Researcher: The target is an Hpt domain-containing protein from Lawsonibacter.
Target sequence: MEQNRWDALQNAGIDLPDALRRMAGNTELLEKFLMRFPEDDNFGILGRALDGADWDTALIAVHTLKGISGNLGMGRLCQCCCRMVEQLRAGDTAGARASYNELAGVYRALCGALKGGV
Starting binder sequence: SIKELIAELVAALKKGDLKEARSKAQEIKAEMIKGGSEELSDIAAMILWTQLNFVEDLAAKADDDDDDDDDDEDEEAIKLIIFQLEKILSQ

The predicted pose of the binder on its target:
Amino acid sequence: MEQNRWDALQNAGIDLPDALRRMAGNTELLEKFLMRFPEDDNFGILGRALDGADWDTALIAVHTLKGISGNLGMGRLCQCCCRMVEQLRAGDTAGARASYNELAGVYRALCGALKGGV
Amino acid sequence: SIKELIAELVAALKKGDLKEARSKAQEIKAEMIKGGSEELSDIAAMILWTQLNFVEDLAAKADDDDDDDDDDEDEEAIKLIIFQLEKILSQ
């Protein structure tokens, strides 16, 4: 990854040193996964599942997104996902729906940064 | 093949054998580093790597003191991991 791109992603809130450790030091895997992150459908699945009161599907989607974001150094998104996982486990479905707005905002900002800002 | 290793990991997880599951997760990671995941899409590989880290985290907890308070969450996490791994196998 070029140094200017590395710096831009760090400024967008991606902890690249931590992500690289989680990729076992494999820069090629890290770059591949960062490039494909916006194309993963778990965010879309989450939104539709919450809207349709499909709490089991919502849990699967947000648990996966928690793991992806944690591995890619997206700490703020990972925290949002952790909160929603806890809400769904506790049966706090109204809380999970309310938490979606912050999660979606954080997610969309990260995707914008990864696509190179359009 | 990496799909055969993933199927063995699923089998270990279904049996609750976290020691074997961790061993398989480490094998799969090694294959992915060597470029052995080309039959998977990049998105499937990303999700796979995430599941492998979940497996290693669960196995690490079991190695410490397994008189802990997360048994129901661990069982749920295993089911969530299996669902995603089986989805990858069907692709």
Every verdict on binding here comes from a computed interface score, and the structures are computed too; nothing is measured. The first round changes three binder residues together: W49I and F54V on helix 3, and L80R on helix 4. Do they tighten or loosen the grip on the target?

Modeller: They loosen it, by a large predicted margin, so the starting design remains the parent, meaning the best design so far. In the parent, Trp49 hydrogen-bonds to the backbone of target Arg22 and lies against Met23, Ala24, Leu29 and Phe33. Phe54 touches His63 and Gly67, and Leu80 covers Ile60 and His63. With all three changed, the model finds no trustworthy placement, so the new contacts can't be read. Losing the large aromatic Trp49 is a plausible contributor, but the changes can't be separated.

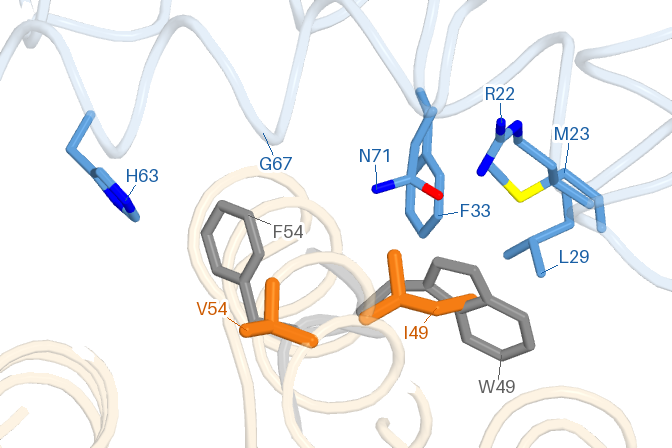
Close-up of W49I and F54V near target residues Arg22, Met23, Leu29, Phe33, His63, Gly67 and Asn71, with the old side chains gray, the new ones orange and the target's residues blue. The close-ups each come from a single predicted structure, whose polar contacts are dashed; the description keeps to bonds found in a majority of the models.

Researcher: Next is a single change on helix 3, T50N. Is that variant better, worse or the same as the parent for binding the target?

Modeller: Worse, according to the prediction, and the parent stays. Thr50 touches target Gly67 and Ile68 and hydrogen-bonds to Asn71. Asn50 keeps both neighbours but loses the hydrogen bond. Probably the more polar side chain gains nothing to pay for sitting against greasy Ile68. Binder Glu73, on helix 4, also loses its contact with Arg89.

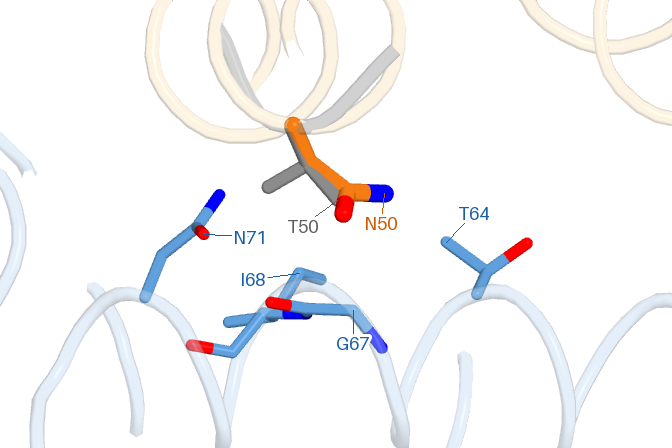
Close-up of T50N beside target residues Thr64, Gly67, Ile68 and Asn71.

Researcher: This round combines D42S and Q51M on helix 3 with L80Y on helix 4. Is that bad news for binding?

Modeller: Yes, predicted binding suffers badly, and the parent is unchanged. Asp42 forms salt bridges with target Lys32 and Arg36; Ser42 still touches both, but has no charge to offer them. Gln51 only grazes Thr64, and Met51 has no steady contact. Tyr80 gains hydrogen bonds to Thr64 and stays on His63, yet gives up Ile60. Contacts from binder Thr50, Phe54 and Glu76 thin out as well. The lost charge pairing may matter, though the round doesn't isolate it.

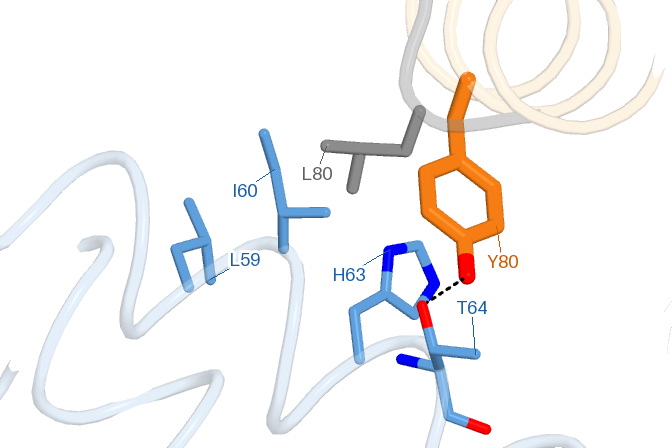
Close-up of L80Y with target residues Leu59, Ile60, His63 and Thr64.

Researcher: Now I33L, on helix 2. Is it a weaker or stronger partner for the target?

Modeller: Apparently neither; the prediction is about level, and the parent stays. Ile33 sits at the edge, brushing target Ala24, Asn26 and Leu29. Leu33 rests more firmly on Ala24 and Asn26, while binder Trp49 loses its touch on Ala24. Swapping one greasy side chain for another of the same size probably changes little here.

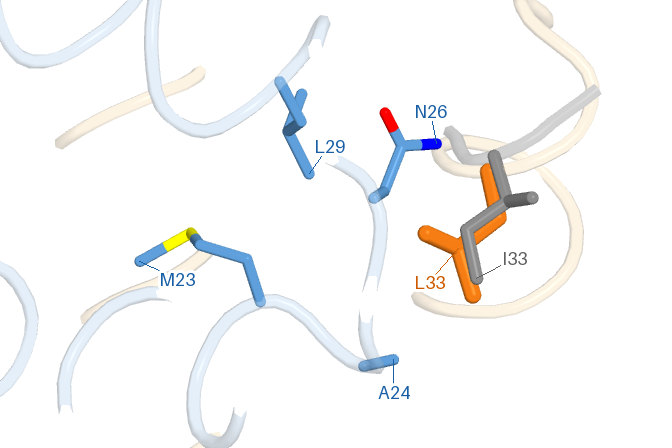
Close-up of I33L with target residues Met23, Ala24, Asn26 and Leu29.

Researcher: The next set is D42E and T50V on helix 3, plus K79R on helix 4. Would they tighten or loosen the grip?

Modeller: Tighten it, the model predicts, and this triple variant becomes the new parent. Glu42 keeps its negative charge and still touches target Lys32 and Arg36, though only the salt bridge with Arg36 remains. Val50 gives up the hydrogen bond to Asn71 but stays on Gly67 and Ile68, where a greasy side chain plausibly fits. Residue 79 has no steady target contact before or after. Binder Ile43 now reaches Arg36, and Ile47 reaches Ile68. Which change helps most is unknown.

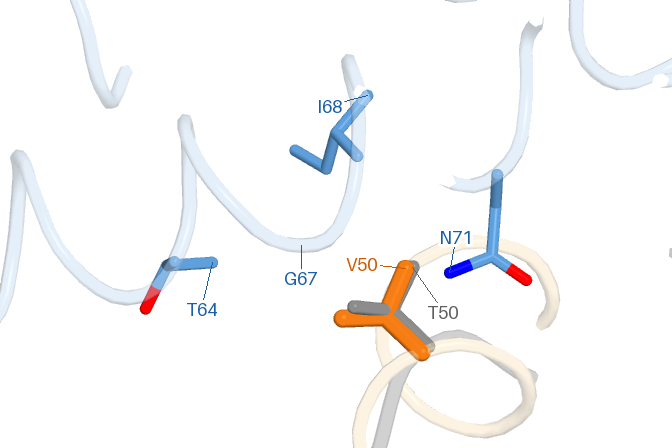
Close-up of T50V with target residues Thr64, Gly67, Ile68 and Asn71.

Researcher: With Glu42, Val50 and Arg79 carried forward, the next change is I43V on helix 3. Is it better, worse or the same as the parent?

Modeller: The same, as far as the prediction can tell, so the parent stays. Ile43 lies along target Arg36, Glu39 and Asp40, and Val43 touches all three as well. The side chain is slightly smaller but still greasy, which probably explains the small effect.

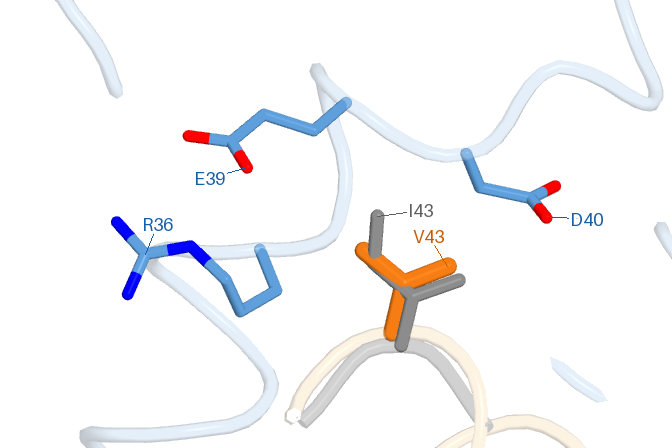
Close-up of I43V with target residues Arg36, Glu39 and Asp40.

Researcher: Here I43D and M46R on helix 3 come with Q84F on helix 4. Is this bad news for binding?

Modeller: Yes, very bad news in the prediction, and the parent holds. Asp43 gains a salt bridge with target Arg36 but loses its contacts with Glu39 and Asp40. Met46 spans Phe33, Phe37, Asp40 and Ile68; Arg46 pairs with Asp40 but drops Phe37 and Ile68 and sits near Arg36, another positive charge. Phe84 swaps a hydrogen bond to Thr64 for contact with Ile60. Binder Ala45 and Ile47 lose contacts too. Putting charge where Met46 meets greasy residues is a likely cost, but the blame is shared among three changes.

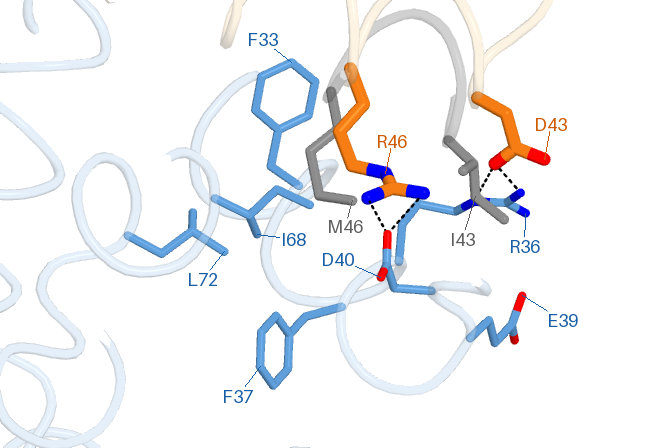
Close-up of M46R and I43D with target residues Phe33, Arg36, Phe37, Glu39, Asp40, Ile68 and Leu72.

Researcher: Then A45I, also on helix 3. Is it a weaker or stronger partner?

Modeller: Neither, by the prediction, and the parent stays. Ala45 rests on target Phe33, and so does Ile45. The extra greasy bulk reaches no additional target residue, which may be why nothing much changes.

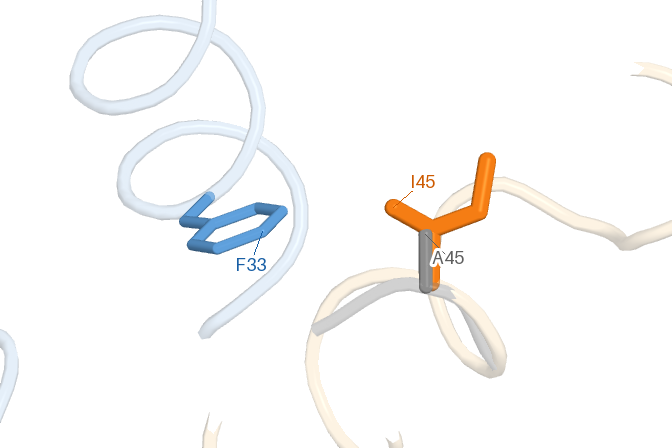
Close-up of A45I with target residue Phe33.

Researcher: L80R comes back, this time alone on helix 4. Would it tighten or loosen the grip?

Modeller: Loosen it, the model expects, and the parent stays. Leu80 covers target Ile60 and His63. Arg80 still touches both and even hydrogen-bonds to His63, but its positive charge sits close to Arg89, also positive. That repulsion is a reasonable explanation for the loss. This round tests the change by itself, so here the predicted cost belongs to Arg80.

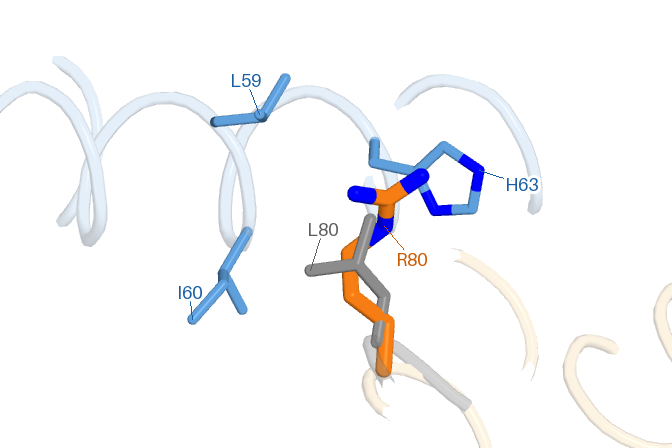
Close-up of L80R with target residues Leu59, Ile60 and His63.

Researcher: Three changes add aromatic rings: M32F on helix 2, A45Y on helix 3 and F83Y on helix 4. Is that variant better, worse or the same as the parent?

Modeller: Worse, on the prediction, so the parent is kept. Met32 only skims target Phe33, while Phe32 settles against both Leu29 and Phe33. Tyr45, however, has just a faint contact with Phe33, where Ala45 rests properly. Tyr83 keeps Phe83's contact with Ile60. Binder Glu42 loses its touch on Lys32. Tyr45 may be too bulky for its spot, but the round can't single it out.

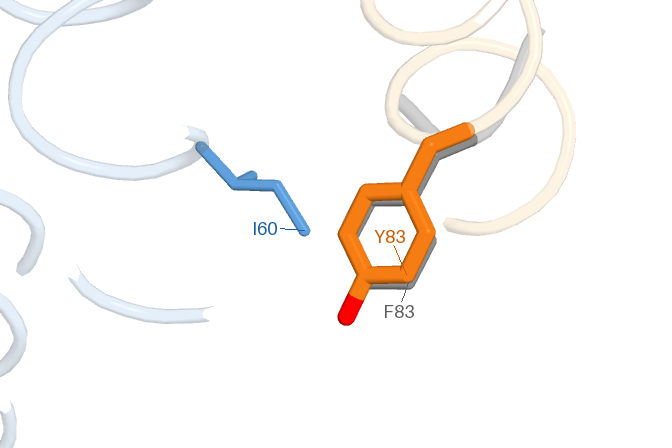
Close-up of F83Y with target residue Ile60.

Researcher: Now I47T and F54D on helix 3, with F83Q on helix 4. Is this bad news for binding?

Modeller: It's neutral news: predicted binding is about the same, and the parent stays. Ile47 leans on target Ile68, whereas Thr47 only grazes Asp40, Thr64 and Ile68. Asp54 has no steady contact in place of Phe54's hold on His63 and Gly67, and Gln83 scarcely meets Ile60. Binder Asn53 gains a hydrogen bond to the backbone of Arg22, which might offset part of the loss. Otherwise the contacts don't explain such an even result.

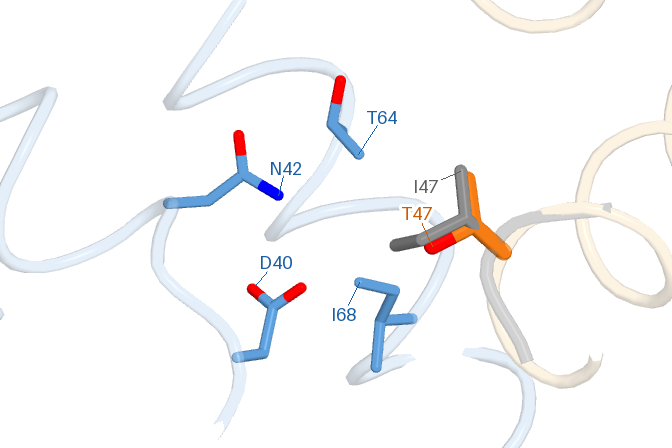
Close-up of I47T with target residues Asp40, Asn42, Thr64 and Ile68.

Researcher: Next, M46L on helix 3. Is it a weaker or stronger partner for the target?

Modeller: Apparently neither, in the model's ranking, and the parent stays. Met46 touches target Phe33, Phe37, Asp40 and Ile68, while Leu46 keeps only Phe33. Losing three contacts without a predicted penalty is hard to explain from the contacts, though Leu46 does keep the position greasy.

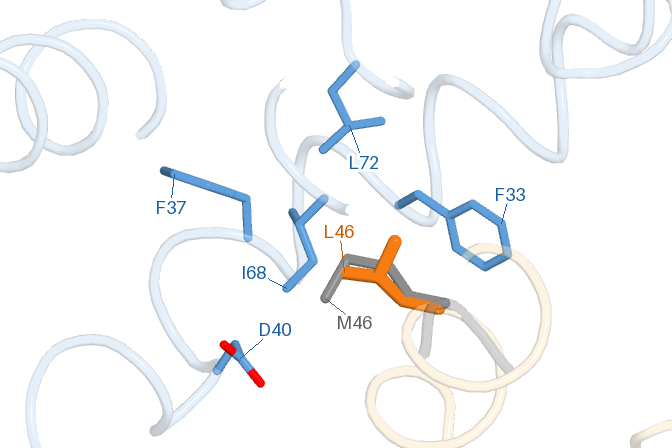
Close-up of M46L with target residues Phe33, Phe37, Asp40, Ile68 and Leu72.

Researcher: Back to position 54 on helix 3, with F54Y. Would it tighten or loosen the grip?

Modeller: Neither, likely; the prediction is level and the parent stays. Tyr54 remains on target His63 and Gly67, and adds hydrogen bonds to their backbone. Binder Ile47, meanwhile, loses its contact with Ile68. The gain and the loss may roughly cancel.

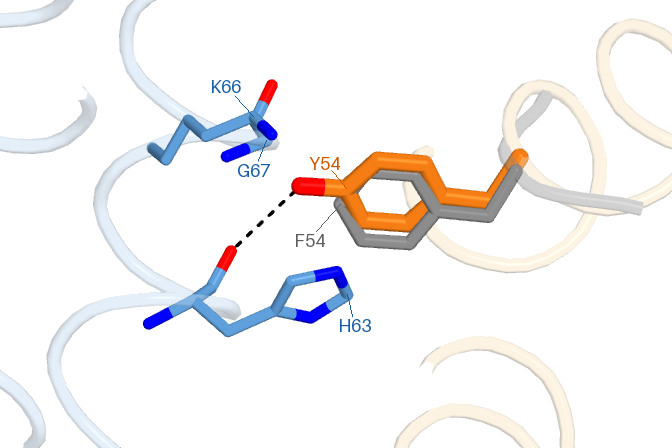
Close-up of F54Y with target residues His63, Lys66 and Gly67.

Researcher: On helix 4, E76Y. Is it better, worse or the same as the parent?

Modeller: About the same, as predicted, so the parent remains. Glu76 forms a salt bridge with target Arg89 and also touches Leu59. Tyr76 gives up that charge pairing but lies against Leu59, His63 and Arg89. Binder Leu80 loses Ile60. The broader aromatic contact may compensate for the missing charge.

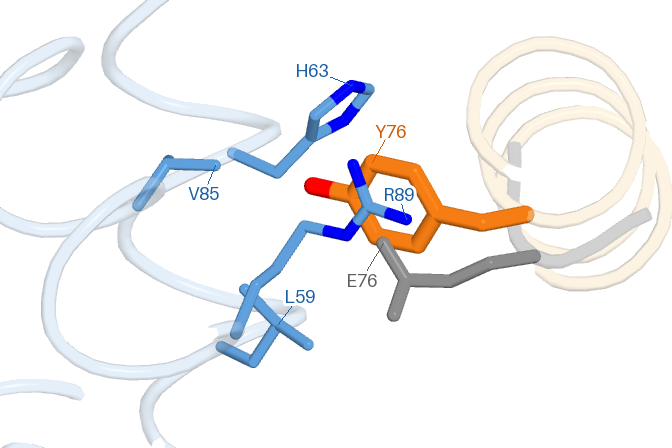
Close-up of E76Y with target residues Leu59, His63, Val85 and Arg89.

Researcher: On helix 2, M32L. Is that bad news for binding?

Modeller: No, it's neutral in the prediction, and the parent stays. Met32 just brushes target Phe33, and Leu32 has no steady contact at all. With so little contact to lose, a small effect is unsurprising.

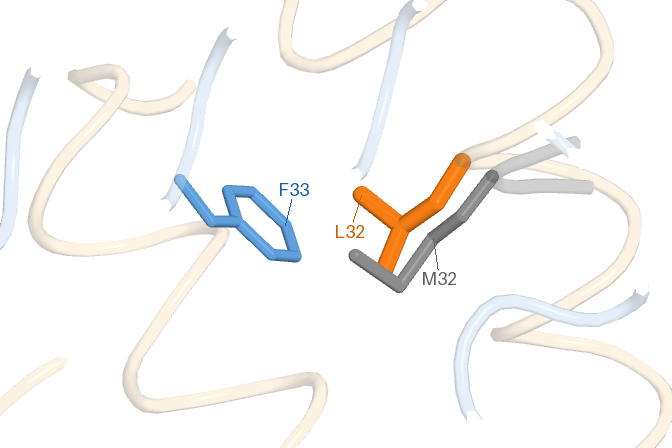
Close-up of M32L with target residue Phe33.

Researcher: Position 45 on helix 3 again, now A45S. Is it a weaker or stronger partner?

Modeller: Neither, it appears from the prediction, and the parent stays. Ser45 rests on target Phe33 just as Ala45 does. The side chain is still small, so the slight added polarity seems to be tolerated.

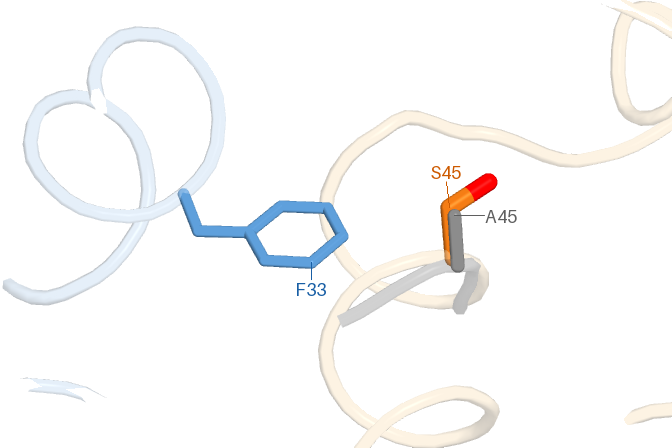
Close-up of A45S with target residue Phe33.

Researcher: And F54E on helix 3. Would it tighten or loosen the grip on the target?

Modeller: Tighten it, the model predicts, and F54E joins the parent. Phe54 touches target His63 and Gly67; Glu54 only grazes His63. Binder Ile47 loses Ile68, while Asn53 gains a hydrogen bond to the backbone of Arg22. That bond may help, but it also appears in the neutral round with Asp54, so the contacts don't really explain the gain.

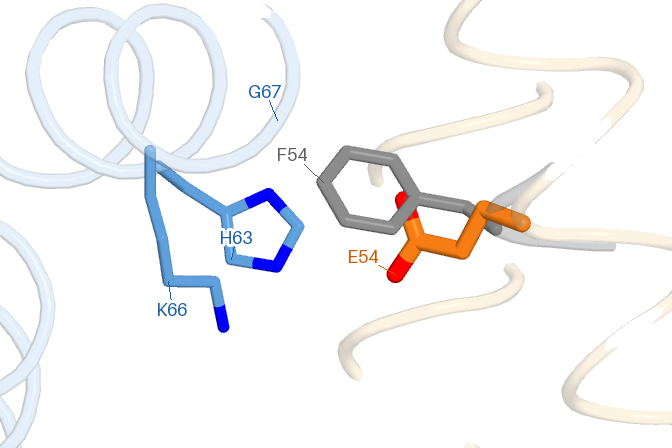
Close-up of F54E with target residues His63, Lys66 and Gly67.

Researcher: Which design finishes as the best?

Modeller: This last parent, which carries D42E, T50V, F54E and K79R and is predicted to bind better than the starting design.
Final binder sequence: SIKELIAELVAALKKGDLKEARSKAQEIKAEMIKGGSEELSEIAAMILWVQLNEVEDLAAKADDDDDDDDDDEDEEAIRLIIFQLEKILSQ

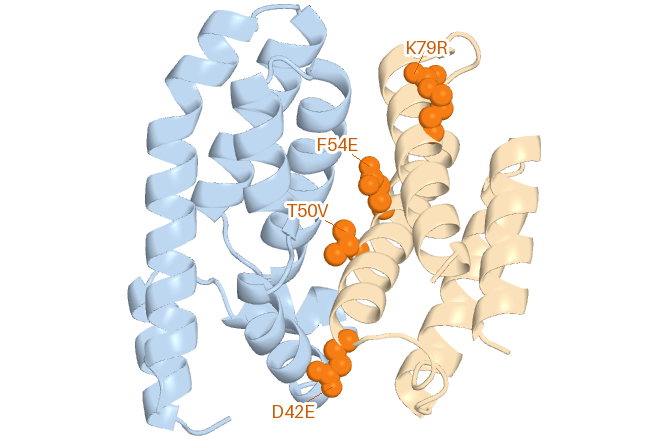
The whole final complex, with the target pale blue, the binder pale orange and the side chains that differ from the start shown as orange spheres.

Researcher: So what does this target want from a binder?

Modeller: The predictions favor a helix 3 that carries most of the interface. Position 42 seems to want a negative charge facing target Lys32 and Arg36. Positions 43 and 46 accept greasy swaps, while the round that put charge on both fares far worse, with a third change involved. Keeping Trp49 in its pocket of Arg22, Met23, Ala24, Leu29 and Phe33 looks prudent, though its loss is only tested in company. Position 50, against Gly67 and Ile68, disfavors Asn; Val sits in a winning set. Position 45 takes Ala, Ser or Ile against Phe33, with Tyr doubtful.

Position 54 doesn't need its aromatic ring: Glu is favored there, for reasons the contacts leave open. On helix 4, position 80 is best kept greasy over Ile60 and His63, and a positive charge near Arg89 is best avoided. Position 76 can meet Arg89 with either Glu's charge or Tyr's ring. At the edge, positions 32 and 33 tolerate a greasy swap to Leu, with little predicted gain.